User: The target is a bacterial PemK/MazF family toxin from a type II toxin-antitoxin system.

Target sequence: MKTGDIILIPFPFAEYTNRKVRPSVLVCLTKDKYKDLVVSAISSVVPDRLNENEILIRPDKTNNLRTESVIKVDRIVPVKAEDVIANIGELNKDDLAKFKRKFKNLIDE

Starting minibinder: PESEARRKLKEFKEYAEKEKEAAKKKDPVLARKYQKMVDLLDYILGGEDLSDEELKRFFVNSLSALLGIKEEDMLKGYKNPEYFEKLVKKALQ

Backbone model:
Amino acid sequence: MKTGDIILIPFPFAEYTNRKVRPSVLVCLTKDKYKDLVVSAISSVVPDRLNENEILIRPDKTNNLRTESVIKVDRIVPVKAEDVIANIGELNKDDLAKFKRKFKNLIDE
Amino acid sequence: PESEARRKLKEFKEYAEKEKEAAKKKDPVLARKYQKMVDLLDYILGGEDLSDEELKRFFVNSLSALLGIKEEDMLKGYKNPEYFEKLVKKALQ
């Protein structure tokens, strides 16, 4: 697993009772004994205007997304390794570069 | 009417659900592995605009990654349900 992998996870922030899965972008693994995943959320709800922390991504052969989606770079979530459903792909080179740049900018705005 | 690919994926999901239930009490770890397979198949099936070829490719790519199997072997499993079941049992059990 590496930065930019597309990880299917359980719906992690929901008050919802139904079991759902969502894609996310892997940022890193924790350096502790648990080696949990740190991810940025992906949403299928595409707004009329993207904010500076949102990246529009389209389904392609490397990311295996079902639909046009938005990476919410600042929606950062820890995920237990045991809760990961699947690694389904990775961001293409251009989207990965955008993701890395925008993620770094969260700190030095 | 349901497409051939969607019918196949639903049958694979039904297989995974049956194996999950059979393992639930005596092998919860195995049951969880089958639950992940069910969840992945549900995710793929939720792609309502996907063509049969896209569904097949998504299935082969993601199931092979989940099970740690080569995509060419998973493609054979897609074409032959009996072979698919052998692949899954070998990978998970």

Expert: Every structure and binding outcome here is computed rather than measured.

User: The first round puts aspartate in place of binder Gln35, which grazes target Arg19. Might this variant be expected to bind more poorly?

Expert: No; binding should be similar. Asp35 makes no lasting contact, so its charge seems to go unused. Gln35 stays.

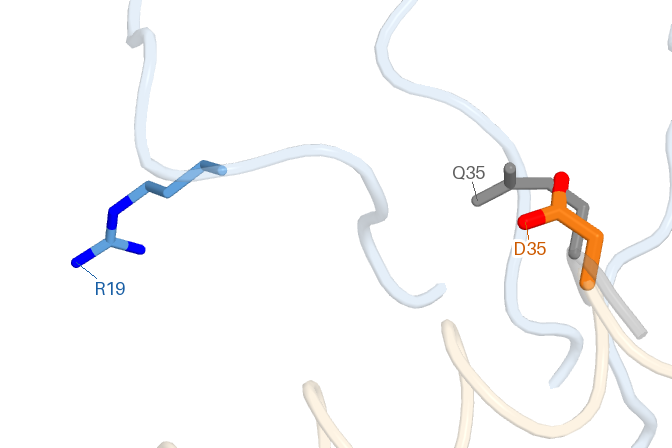
Aspartate in place of Gln35 near target Arg19, with the old side chain gray, the new orange and the target blue. These views use one predicted model apiece and draw its polar contacts as dashes; the text follows the consensus of the predictions, so the two can differ.

User: Next come isoleucine in place of Tyr43 and tyrosine in place of Asn61. Tyr43 rests against target Leu8, Val21 and Arg66; Asn61 brushes target Lys61 and Asn64. Is predicted binding lower or higher?

Expert: Lower, with no reliable placement on the target. Losing the Tyr43 ring may matter, but either edit could be responsible. Neither is kept.

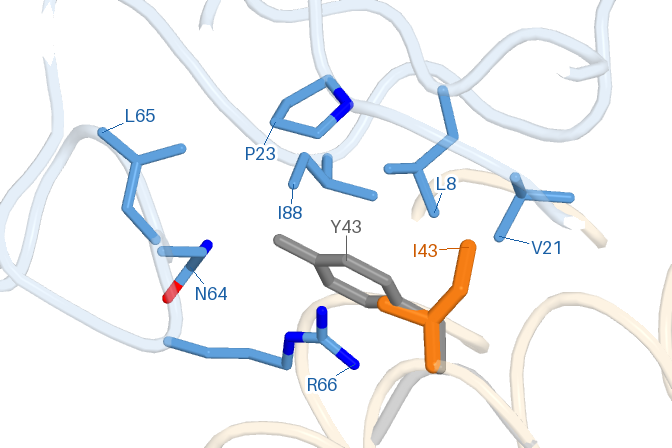
Isoleucine in place of Tyr43, overlaid on the earlier pose near target Leu8, Val21 and Arg66.

User: Binder Ala65 just reaches target Asn87. With arginine in its place, how well should the design bind?

Expert: Probably better than before, making this the running best. Arg65 lies against target Ile88 and Gly89, apparently helped by its length, and binder Asn61 gains a hydrogen bond to target Asn64.

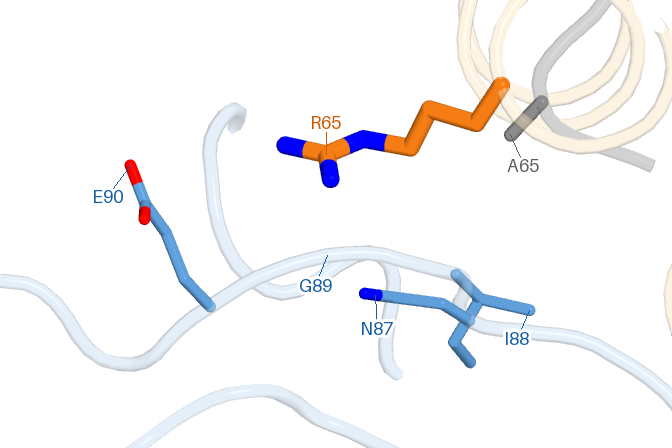
Arginine in place of Ala65, beside target Asn87 through Glu90.

User: Is glutamate in place of Gly46, which skims target Arg66, a neutral edit?

Expert: No, it is predicted to be detrimental and is dropped. Glu46 forms a salt bridge with target Arg66, so the contacts don't explain the loss.

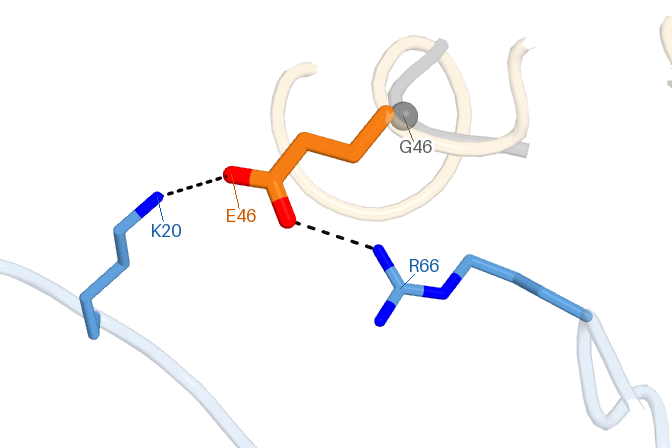
Glutamate in place of Gly46, near target Lys20 and Arg66.

User: Binder Leu40 sits against target Ala86. Is asparagine in its place an improvement or a regression?

Expert: A large predicted regression, with no dependable bound arrangement. A polar amide probably suits this nonpolar patch poorly. Leu40 stays.

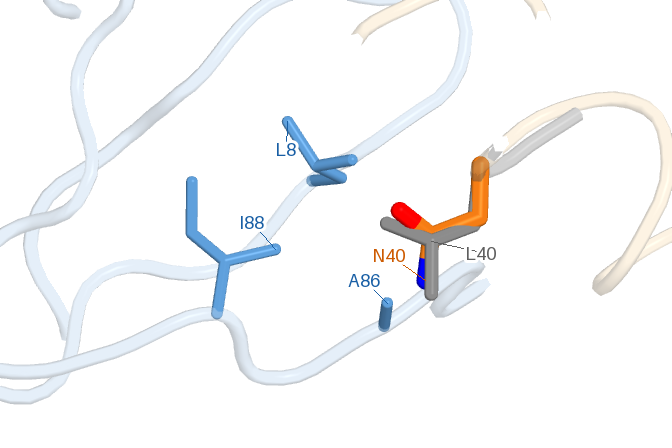
Asparagine in place of Leu40, near target Leu8, Ala86 and Ile88.

User: Might glycine in place of Asn61, which hydrogen-bonds to target Asn64, weaken binding?

Expert: Yes, poorer binding is expected, so Asn61 stays. Glycine loses that bond, although binder Arg65 gains one to target Asn87. Glycine's flexibility may also unsettle the binder's third helix.

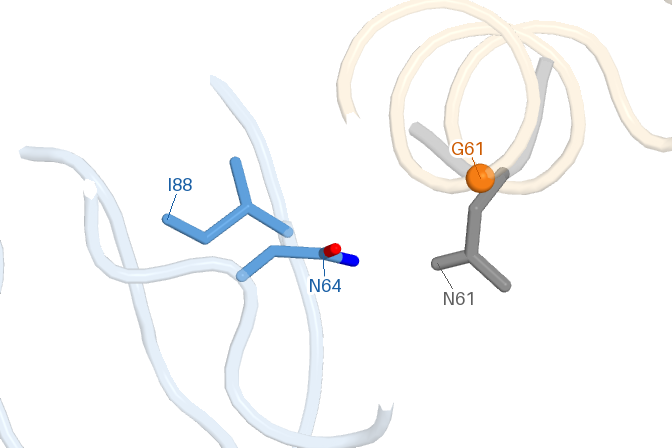
Glycine in place of Asn61, near target Asn64 and Ile88.

User: Binder Asp39 forms a salt bridge with target Arg19. Is binding lower or higher with alanine in its place?

Expert: Neither; the prediction is essentially the same. Ala39 meets target Ile85 instead, suggesting that the bridge is dispensable. The running best stands.

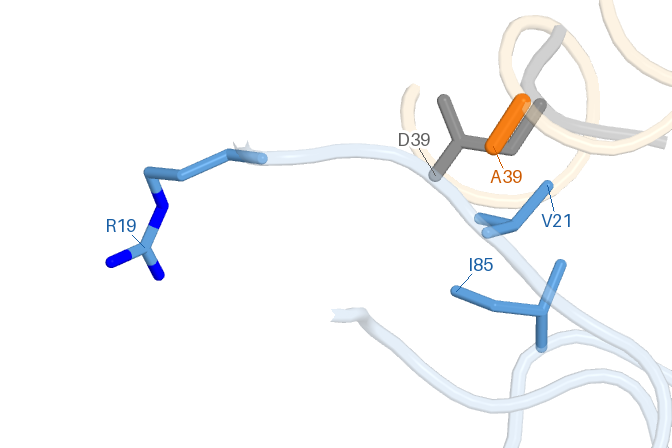
Alanine in place of Asp39, near target Arg19, Val21 and Ile85.

User: Take methionine in place of Pro1, which has no stable contact, and aspartate in place of Gly46, which skims target Arg66. How well should this bind?

Expert: Probably less well, so both are dropped. Met1 stays clear of the target, while Asp46 pairs with target Arg66. The echo of glutamate suggests that acids suit position 46 poorly, though this round doesn't separate the edits.

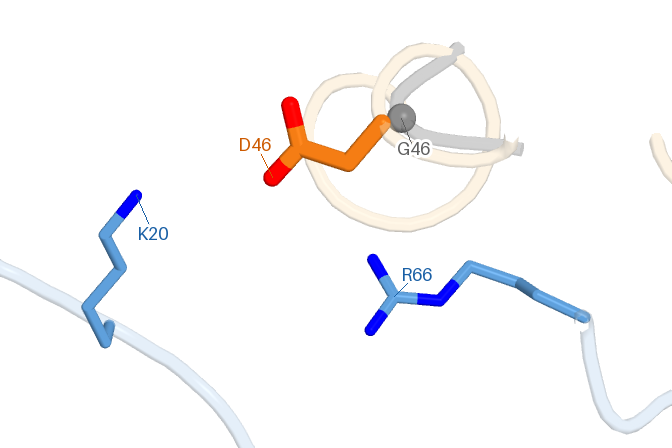
Aspartate in place of Gly46, near target Lys20 and Arg66.

User: Now isoleucine in place of Leu40, which contacts target Ala86, and glutamine in place of Arg57, which contacts target Lys61. Is the pair neutral?

Expert: No, it is predicted to be highly detrimental and is discarded. Ile40 touches target Ile85 and Ala86, while Gln57 loses contact. Isoleucine's branching near the backbone may suit the helix poorly, or losing Arg57 may matter.

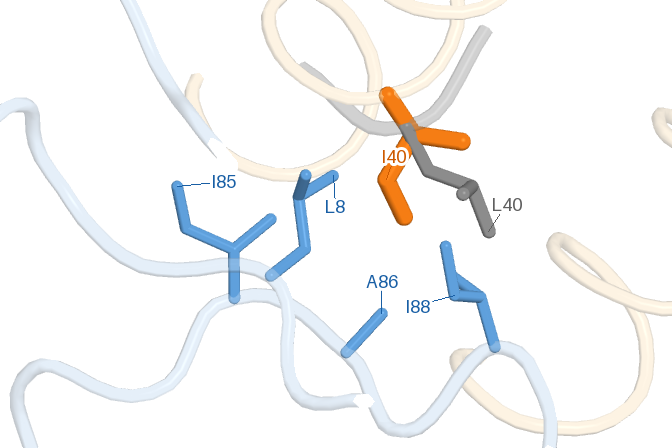
Isoleucine in place of Leu40, near target Leu8, Ile85, Ala86 and Ile88.

User: Is glutamate in place of Asp39, the partner of target Arg19, an improvement or a regression?

Expert: Neither; it is predicted to perform on par. Glu39 keeps the salt bridge and also reaches target Ile85, to no evident benefit. It isn't adopted.

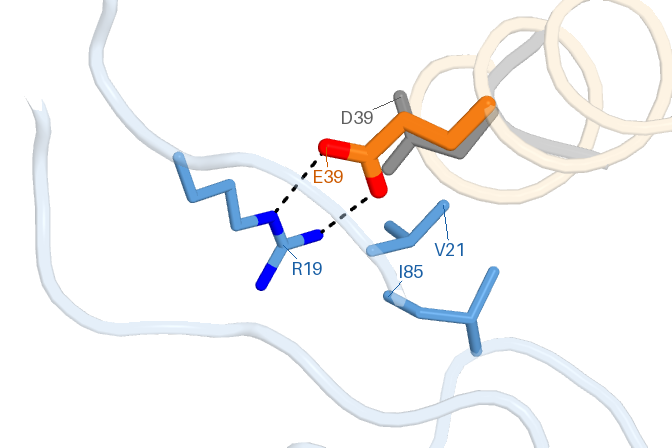
Glutamate in place of Asp39, near target Arg19, Val21 and Ile85.

User: Binder Arg65 lies along target Ile88 and Gly89. Might methionine in its place bind more poorly?

Expert: Yes, poorer binding is expected. Met65 settles against target Asn87 instead. Length alone seems insufficient; arginine's charged tip probably suits the area around target Glu90. Arg65 stays.

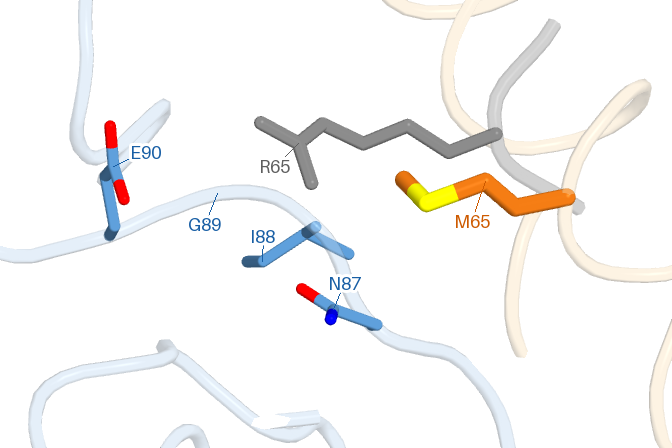
Methionine in place of Arg65, beside target Asn87 through Glu90.

User: Is predicted binding lower or higher with alanine in place of Leu66, which lightly contacts target Ile85 and Ala86?

Expert: Higher, and this becomes the running best. Ala66 brushes target Ala86 and Asn87, while binder Asn61 loses its hydrogen bond to target Asn64. The contacts offer no clear reason, but a smaller side chain may let the helix sit more comfortably.

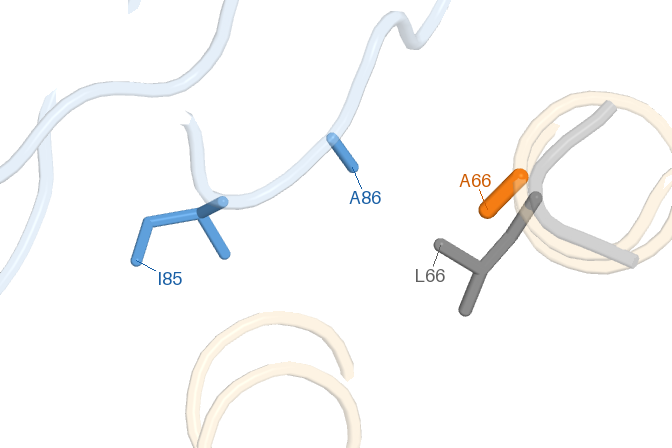
Alanine in place of Leu66, near target Ile85 and Ala86.

User: Next are glutamate in place of Gln35, now without a lasting contact, and leucine in place of Lys36, which hydrogen-bonds to the target backbone at Glu82 and Val84. How well should this bind?

Expert: Probably far less well, so neither is kept. Glu35 finds no partner, and Leu36 touches only target Ile85. Leucine's side chain cannot donate hydrogen bonds, which is the likelier cause, although the edits came together.

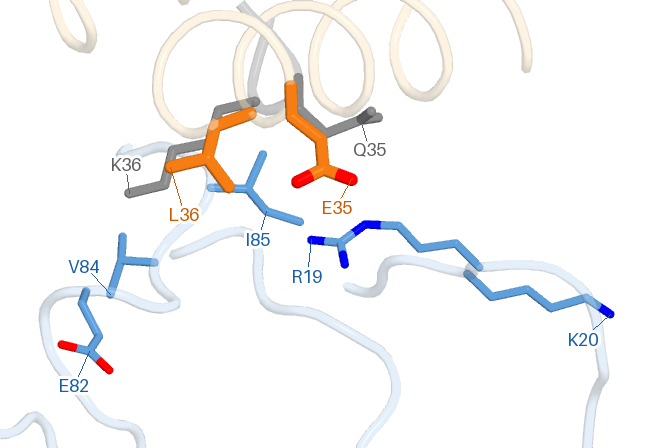
Leucine in place of Lys36 and glutamate in place of Gln35, near target Arg19, Glu82, Val84 and Ile85.

User: Binder Tyr43 now covers target Leu8, Val21, Pro23 and Arg66. Is glutamine in its place neutral?

Expert: No, it is predicted to be severely detrimental, leaving the binder's placement uncertain. Glutamine presumably cannot match the ring's broad cover of this largely nonpolar surface. Tyr43 stays.

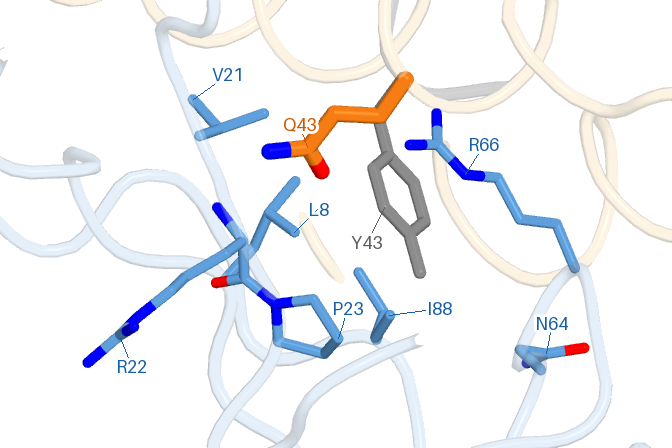
Glutamine in place of Tyr43, overlaid on the earlier pose near target Leu8, Val21, Pro23 and Arg66.

User: Consider leucine in place of both Asp39 and Phe58. Asp39 now grazes target Val21 and Ile85; Phe58 leans on target Asn64 and Arg66. Improvement or regression?

Expert: A large predicted improvement, and the new running best. Leu39 meets target Lys20, Val21 and Ile85, while Leu58 keeps phenylalanine's partners. Binder Ser62 gains contact with target Asn64, binder Arg65 reaches target Glu90, and binder Ala66 hydrogen-bonds backbone to backbone with target Asn87. The third helix seems to seat better, though this round alone credits neither edit.

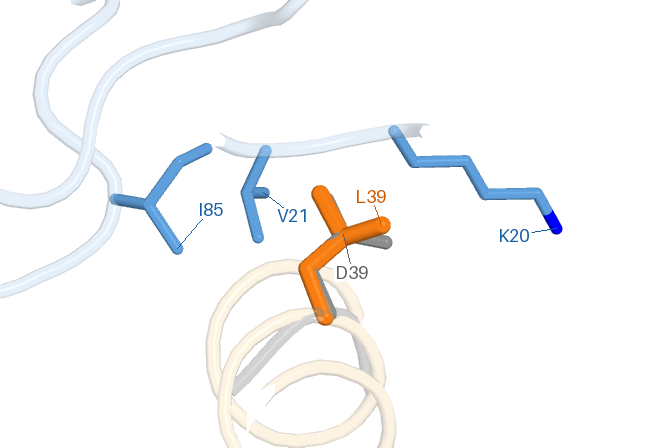
Leucine in place of Asp39, near target Lys20, Val21 and Ile85.

User: Might aspartate back in place of Leu39, which touches target Lys20, Val21 and Ile85, weaken binding?

Expert: No; binding should be similar. Asp39 bridges to target Arg19 and still touches Val21 and Ile85. Binder Gln35 also meets that arginine, and binder Tyr43 hydrogen-bonds to the backbone of target Asn64. This points to Leu58 as the main source of the previous gain. The running best keeps Leu39.

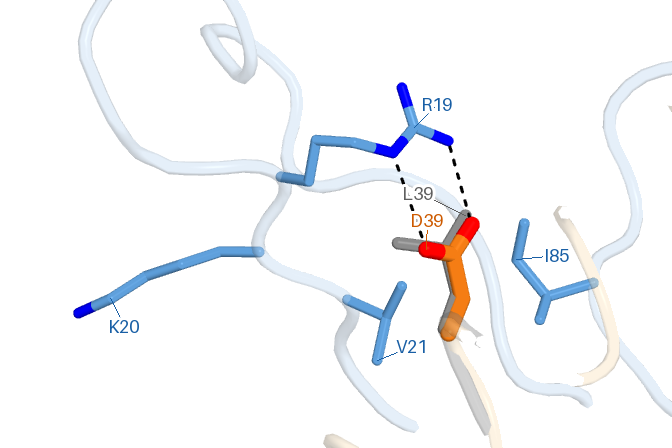
Aspartate in place of Leu39, near target Arg19, Lys20, Val21 and Ile85.

User: Binder Tyr43 contacts target Leu8, Val21, Arg66 and Ile88. Is predicted binding lower or higher with valine in its place?

Expert: Lower, so Tyr43 stays. Val43 retains target Val21 and Arg66, including its own backbone's hydrogen bond to the latter, but seems too short to span the patch. Binder Ser62 also loses target Asn64.

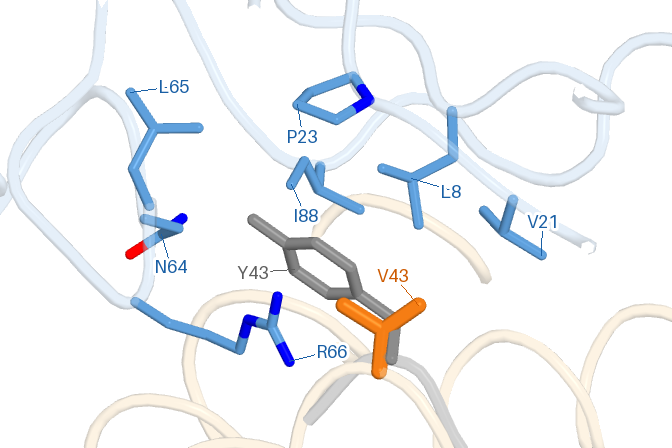
Valine in place of Tyr43, near target Leu8, Val21, Arg66 and Ile88.

User: With tyrosine in place of Leu50, a loop residue just reaching target Arg66, how well should the design bind?

Expert: Probably far less well, so Leu50 stays. Tyr50 rests on target Arg66 and hydrogen-bonds to the backbone there and at Leu65, but binder Leu58 loses that arginine. The bulky ring may disrupt more valuable packing.

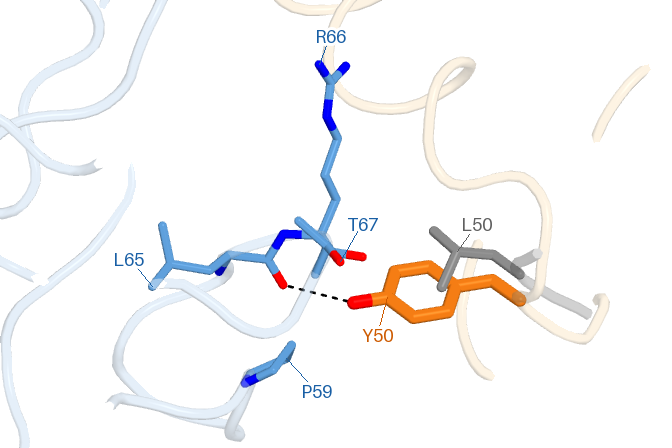
Tyrosine in place of Leu50, near target Pro59, Leu65, Arg66 and Thr67.

User: Binder Leu40 now lightly contacts target Leu8, Ile85, Ala86 and Ile88. Is methionine in its place an improvement or a regression?

Expert: Neither; predicted binding is on par. Met40 sits against target Ala86, and binder Tyr43 picks up target Pro23. A flexible nonpolar chain appears to be an adequate substitute, but the running best stands.

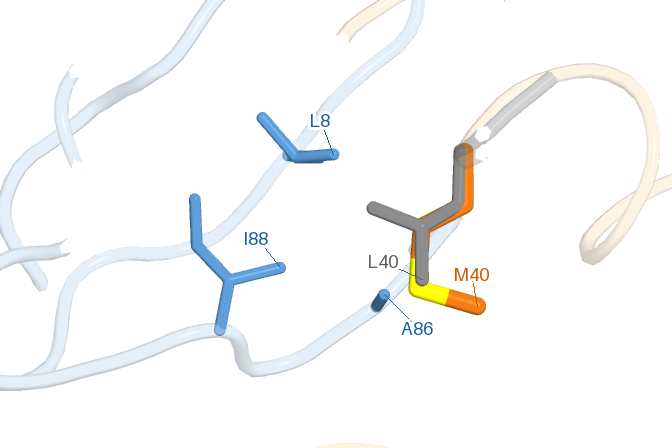
Methionine in place of Leu40, near target Leu8, Ala86 and Ile88.

User: Which design is best overall?

Expert: The one carrying Leu39, Leu58, Arg65 and Ala66, predicted to bind far better than the start: PESEARRKLKEFKEYAEKEKEAAKKKDPVLARKYQKMVLLLDYILGGEDLSDEELKRLFVNSLSRALGIKEEDMLKGYKNPEYFEKLVKKALQ

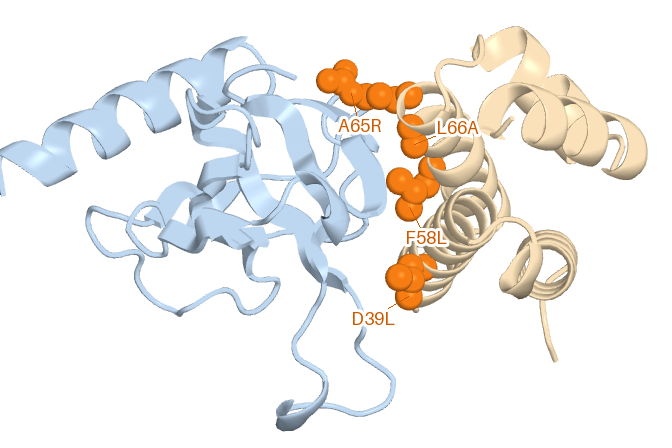
The final complex, with the target pale blue, the binder pale orange and side chains differing from the start as orange spheres.

User: What does this target want from a binder?

Expert: On the binder's second helix, the predictions favor Tyr43 spanning target Leu8, Val21, Arg66 and Ile88, leucine or methionine at 40, and Lys36 donating hydrogen bonds to the target backbone at Glu82 and Val84. Binder Arg32 pairs with target Asp83 in the final model, though no round tests it. Position 39 accepts acidic or nonpolar side chains.

On the third helix, they favor leucine over phenylalanine at 58, a small alanine at 66, and Arg65, which lies along target Asn87 through Glu90 and forms salt bridges with target Asp5 and Glu90.

They disfavor smaller side chains at 43, asparagine at 40, acids at 46, tyrosine at 50 and glycine at 61. An extra salt bridge or hydrogen bond to target Arg66 is not in itself a predicted gain.